Interviewer: The starting design is a nanobody against an SH3 domain-containing protein from Helicobacter felis.

The target is: QTPPPPAPPSTPPTPTAPAPQPVVTPQIKPIKPETPKFKTYIVVVNVLNVRALPNIHARVTQQLMHAQKVQVLEIKDGWGRTKRGWVFLDFLERVP

The nanobody is: QVQLQESGGGLVQAGGSLRLSCAASGNLSRFQTLGWYRQAPGKEREFVAGIIGRRTEYADSVKGRFTISRDNAKNTVYLQMNSLKPEDTAVYYCAAELFGRPGFYWGQGTQVTVSS

The two are predicted to dock like this:
């Protein structure tokens, strides 16, 4: 019978990380939150493919269902970028 | 379900033209995308041309030579292939994605052979 596999190394990995670099204290600037400049769209077809890239043959990564809302962050050649990937905008309607 | 039937392939001399047809079983309006792909011997299947909504897209290697179109009344997608080159030799497949169900549907393919 084969012996059991050896136990994993019991030594924790030695951090060879360099000494922390001197922390440059960031200059604190007041940062106002800005309203996002993106628009809400609603899916108007039964099932809409979400793709990794803005083209017909790009890998489909997930689907959205009728009446789902998404934020469109960027538009390229009729495709809208969302947090989930790219969707073809003809299959959505802009929501005011 | 969905059946796709290609036709129009054959042997043609370089510089010639062919038109491929893809007859679908049912309305084309149920498809999110319609397209043509091809596979040459020993190579992976590659995108040729497609339709999404009102937009068409083409692989760089066929732009200006191939035109995809559809006839909704006949439930048929076409690929007009002009200025054919020996490099276009492949089995051409019709492909479609439904709005109502994820996944691709494929035809059985039609052989296009371009002789020099």
């Amino acid at each position: 019978q084969t012996p059991p596999p050896p136990a994993p190394p019991s030594t924790p990995p030695t951090p060879t990380a360099p000494a922390p670099q001197p922390v440059v204290t960031p200059q604190i600037k007041p940062i106002k939150p800005e309203t996002p400049k993106f628009k809400t769209y609603i899916v108007v077809v039964n099932v809409l493919n979400v793709r990794a890239l803005p083209n017909i043959h790009a890998r489909v990564t997930q689907q959205l269902m009728h009446a789902q809302k998404v934020q469109v962050l960027e538009i390229k050649d009729g495709w809208g970028r969302t947090k989930r990937g790219w969707v073809f905008l003809d299959f959505l309607e802009r929501v005011p | 379900q969905v059946q796709l039937q290609e036709s129009g392939g054959g042997l043609v001399q370089a510089g010639g033209s062919l038109r491929l047809s893809c007859a679908a079983s049912g309305n084309l309006s149920r498809f999110q995308t319609l397209g043509w792909y091809r596979q040459a011997p020993g190579k992976e299947r590659e995108f040729v041309a497609g339709i999404i909504g009102r937009r068409t897209e083409y692989a760089d290697s066929v732009k200006g030579r191939f035109t995809i179109s559809r006839d909704n009344a006949k439930n048929t997608v076409y690929l007009q292939m002009n200025s054919l080159k020996p490099e276009d030799t492949a089995v051409y497949y019709c492909a479609a994605e439904l709005f109502g169900r994820p996944g691709f549907y494929w035809g059985q393919g039609t052989q296009v052979t371009v002789s020099s």

How does it sit?

Designer: In CDR1, Gln32 hydrogen-bonds to the backbone of target Val47 and Asn49. In CDR2, Ile52 lies against target Ile56, Trp79, Phe88 and Phe91. CDR3 pairs Glu97 with target Arg51 and rests Phe99 on target Val45 and Phe91, while framework Tyr37 and Phe47 meet target His57. Numbering runs sequentially along each chain, without an antibody scheme. All structures and outcomes here are computed, and none is confirmed by experiment.

Interviewer: G53Y would impair recognition of the target. True?

Designer: True, recognition is predicted to suffer. Gly53 in CDR2 only grazes target Phe88, Asp90 and Phe91. Tyrosine presses against them, but the pose shifts, suggesting that the ring fits only by moving the binder. Glycine stays.

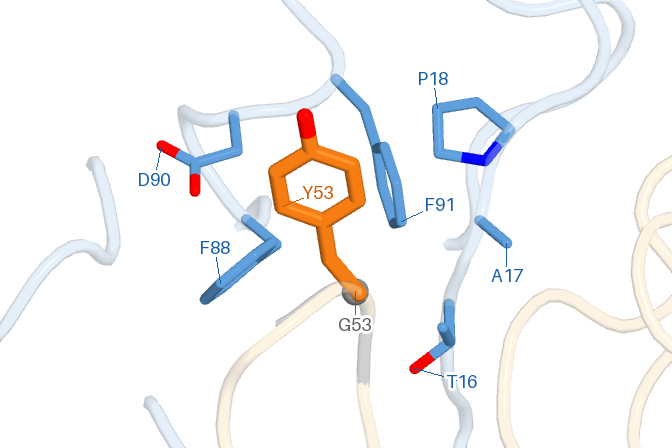
G53Y beside target Thr16, Ala17, Pro18, Phe88, Asp90 and Phe91, with the old binder laid onto the new pose, the old side chain gray, the new one orange and target residues blue. Dashes in these pictures mark polar contacts in a single prediction; the discussion ignores those that don't recur across predictions.

Interviewer: Suppose E97Y is introduced. What happens to binding?

Designer: It probably weakens greatly. Binder Glu97 forms a salt bridge with target Arg51 and a hydrogen bond to target Asn49. Tyrosine lacks the charge for that bridge, a plausible cause, though this design has no reliable pose to inspect.

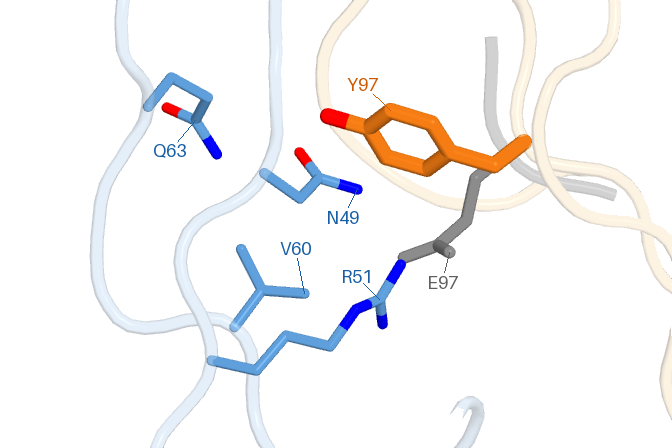
E97Y laid onto the earlier design's pose, with target Asn49, Arg51, Val60 and Gln63.

Interviewer: Would G53I count as an affinity-maturing change?

Designer: No, it sharply erodes predicted affinity. Isoleucine reaches target Phe88 and Phe91, but its binder neighbour Ile52 loses contact with target Trp79. Together with the tyrosine result, that suggests this turn has little tolerance for bulk.

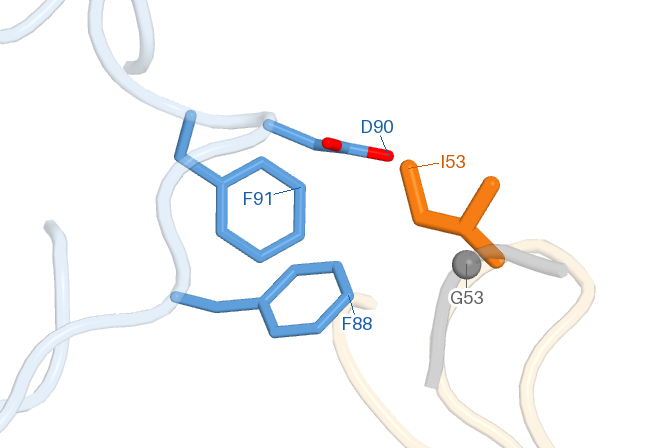
G53I with target Phe88, Asp90 and Phe91, the old binder laid onto the new pose.

Interviewer: How does F99Y change affinity for the target?

Designer: It probably lowers it a great deal. Either ring in CDR3 lies against target Val45 and Phe91, so the contacts don't explain the loss. Perhaps the added hydroxyl is costly to bury on this nonpolar patch.

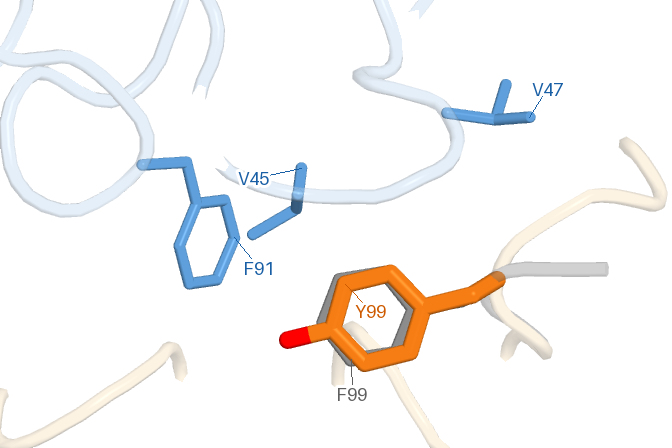
F99Y with target Val45, Val47 and Phe91, the old binder laid onto the new pose.

Interviewer: I51M would impair recognition. True?

Designer: Not true; predicted recognition stays about steady. Isoleucine and methionine alike only brush target Ile56, so this CDR2 side chain seems to contribute little. The starting design remains the best design so far.

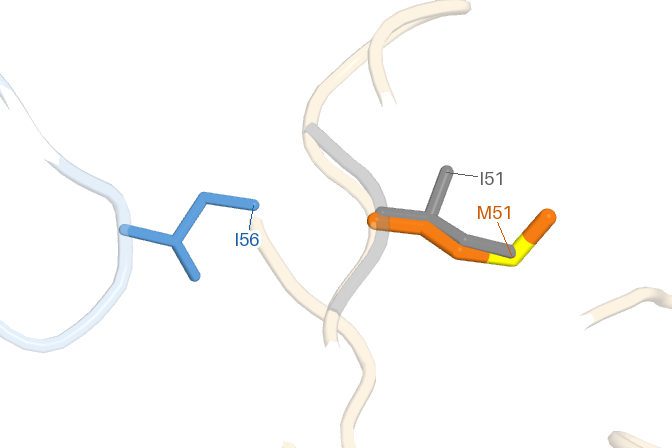
I51M beside target Ile56.

Interviewer: Suppose the binder carries F99I. What happens?

Designer: Binding probably becomes much weaker. Where phenylalanine rests on target Val45 and Phe91, isoleucine merely skims target Val45, Asn46 and Val47. Being hydrophobic is apparently not enough, as the shorter, branched chain fails to reach the target's aromatic ring.

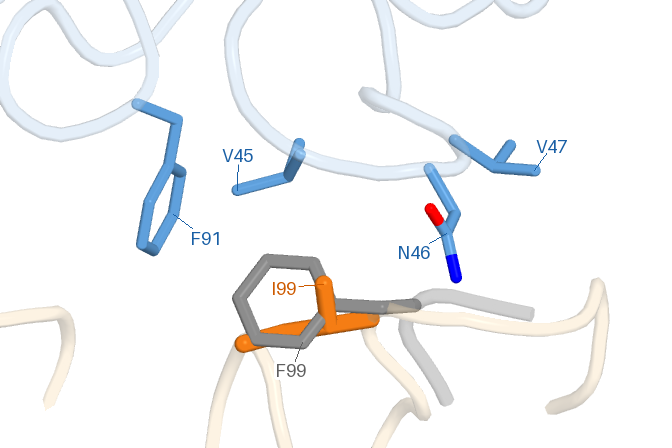
F99I with target Val45, Asn46, Val47 and Phe91.

Interviewer: Is P102T an affinity-maturing change?

Designer: No, modelled affinity stays roughly flat. Threonine leans on target Gln63 just as the CDR3 proline does, and its hydroxyl finds no new hydrogen bond. Proline is kept.

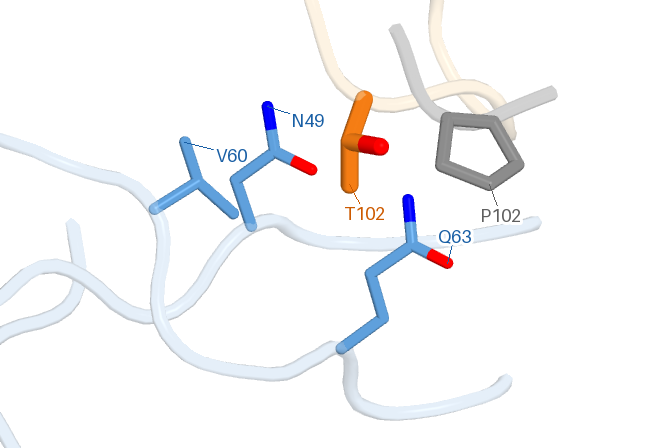
P102T with target Asn49, Val60 and Gln63.

Interviewer: What does Q32E do to affinity?

Designer: It probably raises it, giving a new best design so far. Glutamate resembles glutamine in shape but is negatively charged, and it forms a salt bridge with target Arg51. It keeps the hydrogen bond to the backbone of target Asn49, adds one to that residue's side chain and still touches target Phe91, while letting go of target Val47 and Leu48.

The pose also shifts. The backbones of binder Arg54 and Leu98 now bond to target Asp90 and Asn49 respectively, and binder Arg55 forms a salt bridge with target Asp77, although binder Glu97 loses its bond to target Asn49. The gain may reflect both the added charge and the new seating.

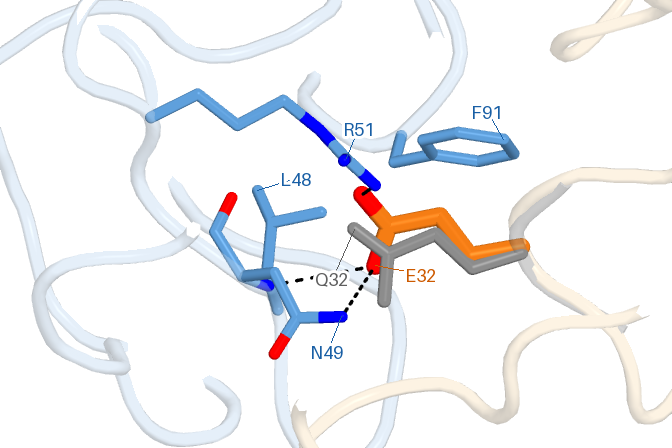
Q32E with target Leu48, Asn49, Arg51 and Phe91, the old binder laid onto the new pose.

Interviewer: With Q32E carried forward, L98R would impair recognition. True?

Designer: Not true; recognition is expected to hold steady. Binder residue 98 bonds to target Asn49 through its backbone, which arginine can do as well as leucine. Binder Arg101 loses its own backbone bond to that asparagine, at no evident cost. Leucine stays.

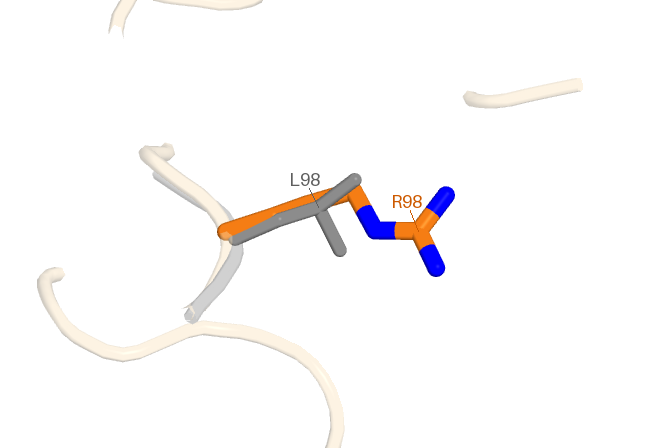
L98R, with no target residue close enough to be drawn.

Interviewer: Suppose G100N is introduced. What happens to binding?

Designer: It probably weakens. The backbone of Gly100 in CDR3 hydrogen-bonds to target Asn49 and to the backbone of target Val47. Asparagine trades those bonds for simple contact with that valine, the pose moves, and binder Arg101 loses its backbone bond to target Asn49. Glycine may be what lets the loop approach so closely.

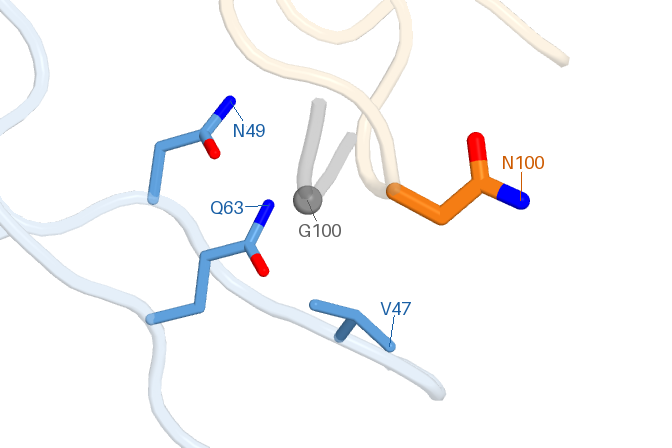
G100N with target Val47, Asn49 and Gln63.

Interviewer: Would L98V be considered affinity-maturing?

Designer: No, computed affinity is essentially flat. The backbone bond to target Asn49 fades to a glancing contact, so it seems dispensable. Leucine, arginine and valine fare alike here, and the best design so far still carries only Q32E.

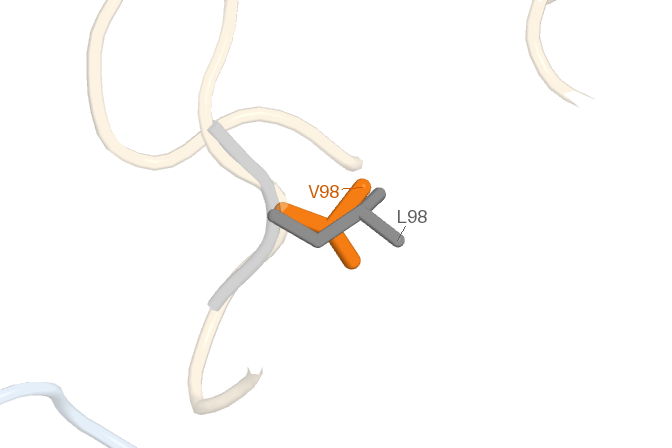
L98V, with no target residue near enough to be shown.

Interviewer: How does T33V change affinity?

Designer: It probably raises it, so it joins Q32E in the best design so far. Both side chains sit in CDR1 against target Ile56. Valine replaces threonine's hydroxyl with a methyl, which plausibly suits that hydrocarbon neighbour better.

Elsewhere, binder Tyr37 gains a hydrogen bond to target His57. Binder Arg55 loses its salt bridge with target Asp77, and binder Glu57 loses its contact with target Asn55 and its bond to the backbone of target Ile56. With such mixed effects, the source of the gain is uncertain.

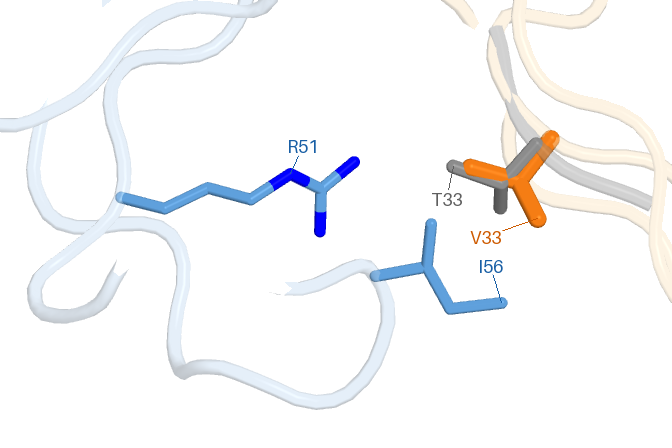
T33V with target Arg51 and Ile56.

Interviewer: On that design, G100L would impair recognition. True?

Designer: True, and the predicted loss is large. Binder Gly100's backbone bond to target Asn49 disappears, and the backbones of binder Leu100 and Phe99 bond to target Gln63 instead. Binder Glu32 also loses its hold on the backbone of target Asn49. As with asparagine, adding a side chain seems to displace the loop.

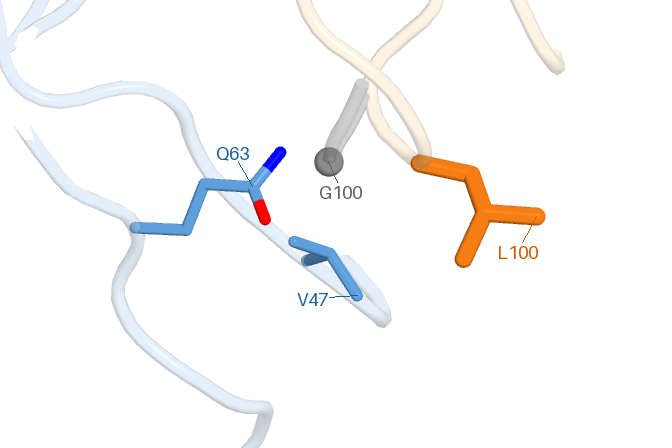
G100L with target Val47 and Gln63, the old binder laid onto the new pose.

Interviewer: Suppose R55Y goes into the binder. What happens?

Designer: Binding likely weakens substantially. Arg55 in CDR2 lies along target Asp77 and Phe88 and hydrogen-bonds to the aspartate's backbone. Tyrosine retains only the phenylalanine, and a new contact between binder Glu57 and target Ile56 doesn't compensate. Arginine's reach and positive charge probably suit this acidic spot even without a direct salt bridge.

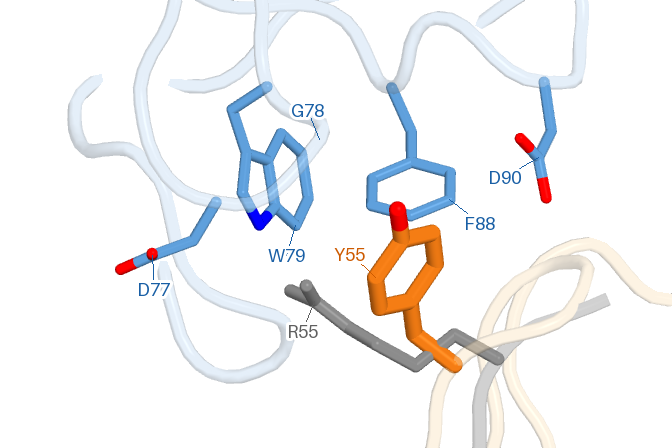
R55Y with target Asp77, Gly78, Trp79, Phe88 and Asp90.

Interviewer: Does P102L mature affinity?

Designer: No, it erodes predicted affinity severely. In the best design so far, binder Pro102 rests on target Val60. Leucine does too, but binder Tyr37 loses its hydrogen bond to target His57. Since threonine is tolerated in the starting design, leucine's bulk may matter more than the loss of proline's rigidity, though the backgrounds differ.

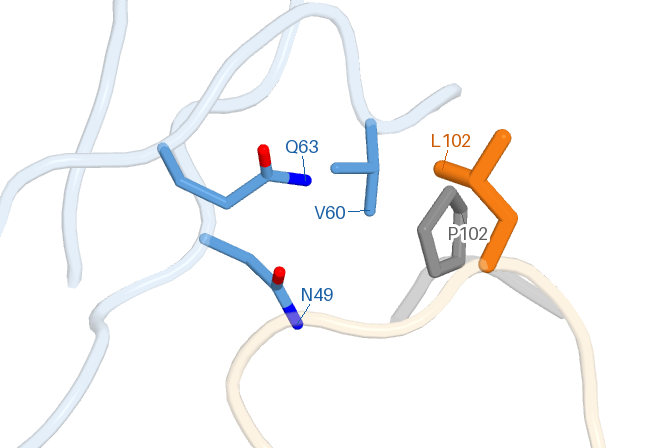
P102L with target Asn49, Val60 and Gln63.

Interviewer: How does E32L affect affinity?

Designer: It probably lowers it drastically. Leucine's side chain cannot reproduce binder Glu32's salt bridge with target Arg51 or hydrogen-bond to target Asn49. No dependable pose emerges, so this is inference, but it fits the order of preference: glutamate, then polar glutamine, over nonpolar leucine.

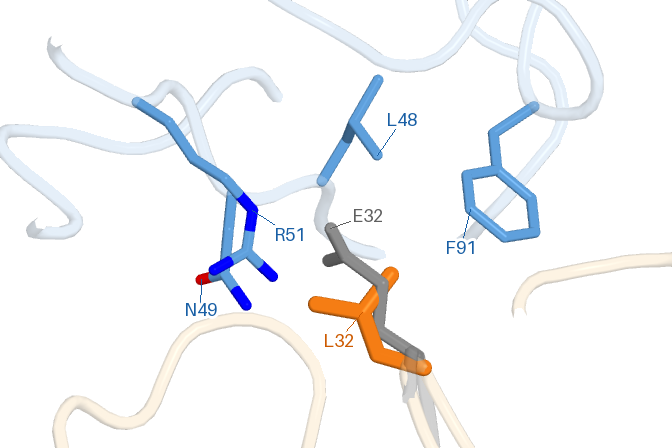
E32L laid onto the earlier design's pose, with target Leu48, Asn49, Arg51 and Phe91.

Interviewer: Which design is best overall?

Designer: Q32E/T33V, which is predicted to bind far better than the start and has a confidently modelled interface.

Its sequence is: QVQLQESGGGLVQAGGSLRLSCAASGNLSRFEVLGWYRQAPGKEREFVAGIIGRRTEYADSVKGRFTISRDNAKNTVYLQMNSLKPEDTAVYYCAAELFGRPGFYWGQGTQVTVSS

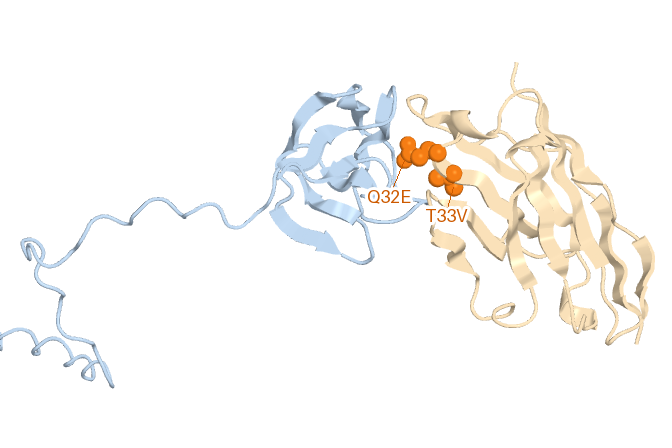
The whole final complex, with the target pale blue, the binder pale orange and the Q32E/T33V side chains as orange spheres.

Interviewer: What does this target want from a binder?

Designer: The predictions favor acidic side chains at binder positions 32 and 97, both paired with target Arg51, along with hydrogen bonds to target Asn49. They favor closely fitting nonpolar groups nearby: binder Val33 on target Ile56, binder Ile52 among target Trp79, Phe88 and Phe91, and binder Phe99 on target Val45, Leu48 and Phe91. Binder Arg54 and Arg55 meet target Asp90 and Asp77, and framework Tyr37 and Phe47 cover target His57. The roles of binder positions 37, 47, 52 and 54 rest on modelled contacts alone.

The predictions disfavor putting larger residues in place of binder Gly53 or Gly100, swapping those glutamates or Arg55 for bulky uncharged residues, exchanging Phe99 even for tyrosine, and placing leucine at 102. The changes at binder positions 51 and 98 make little difference. What they reward is keeping a side chain's shape while matching its charge or polarity to the target surface it faces.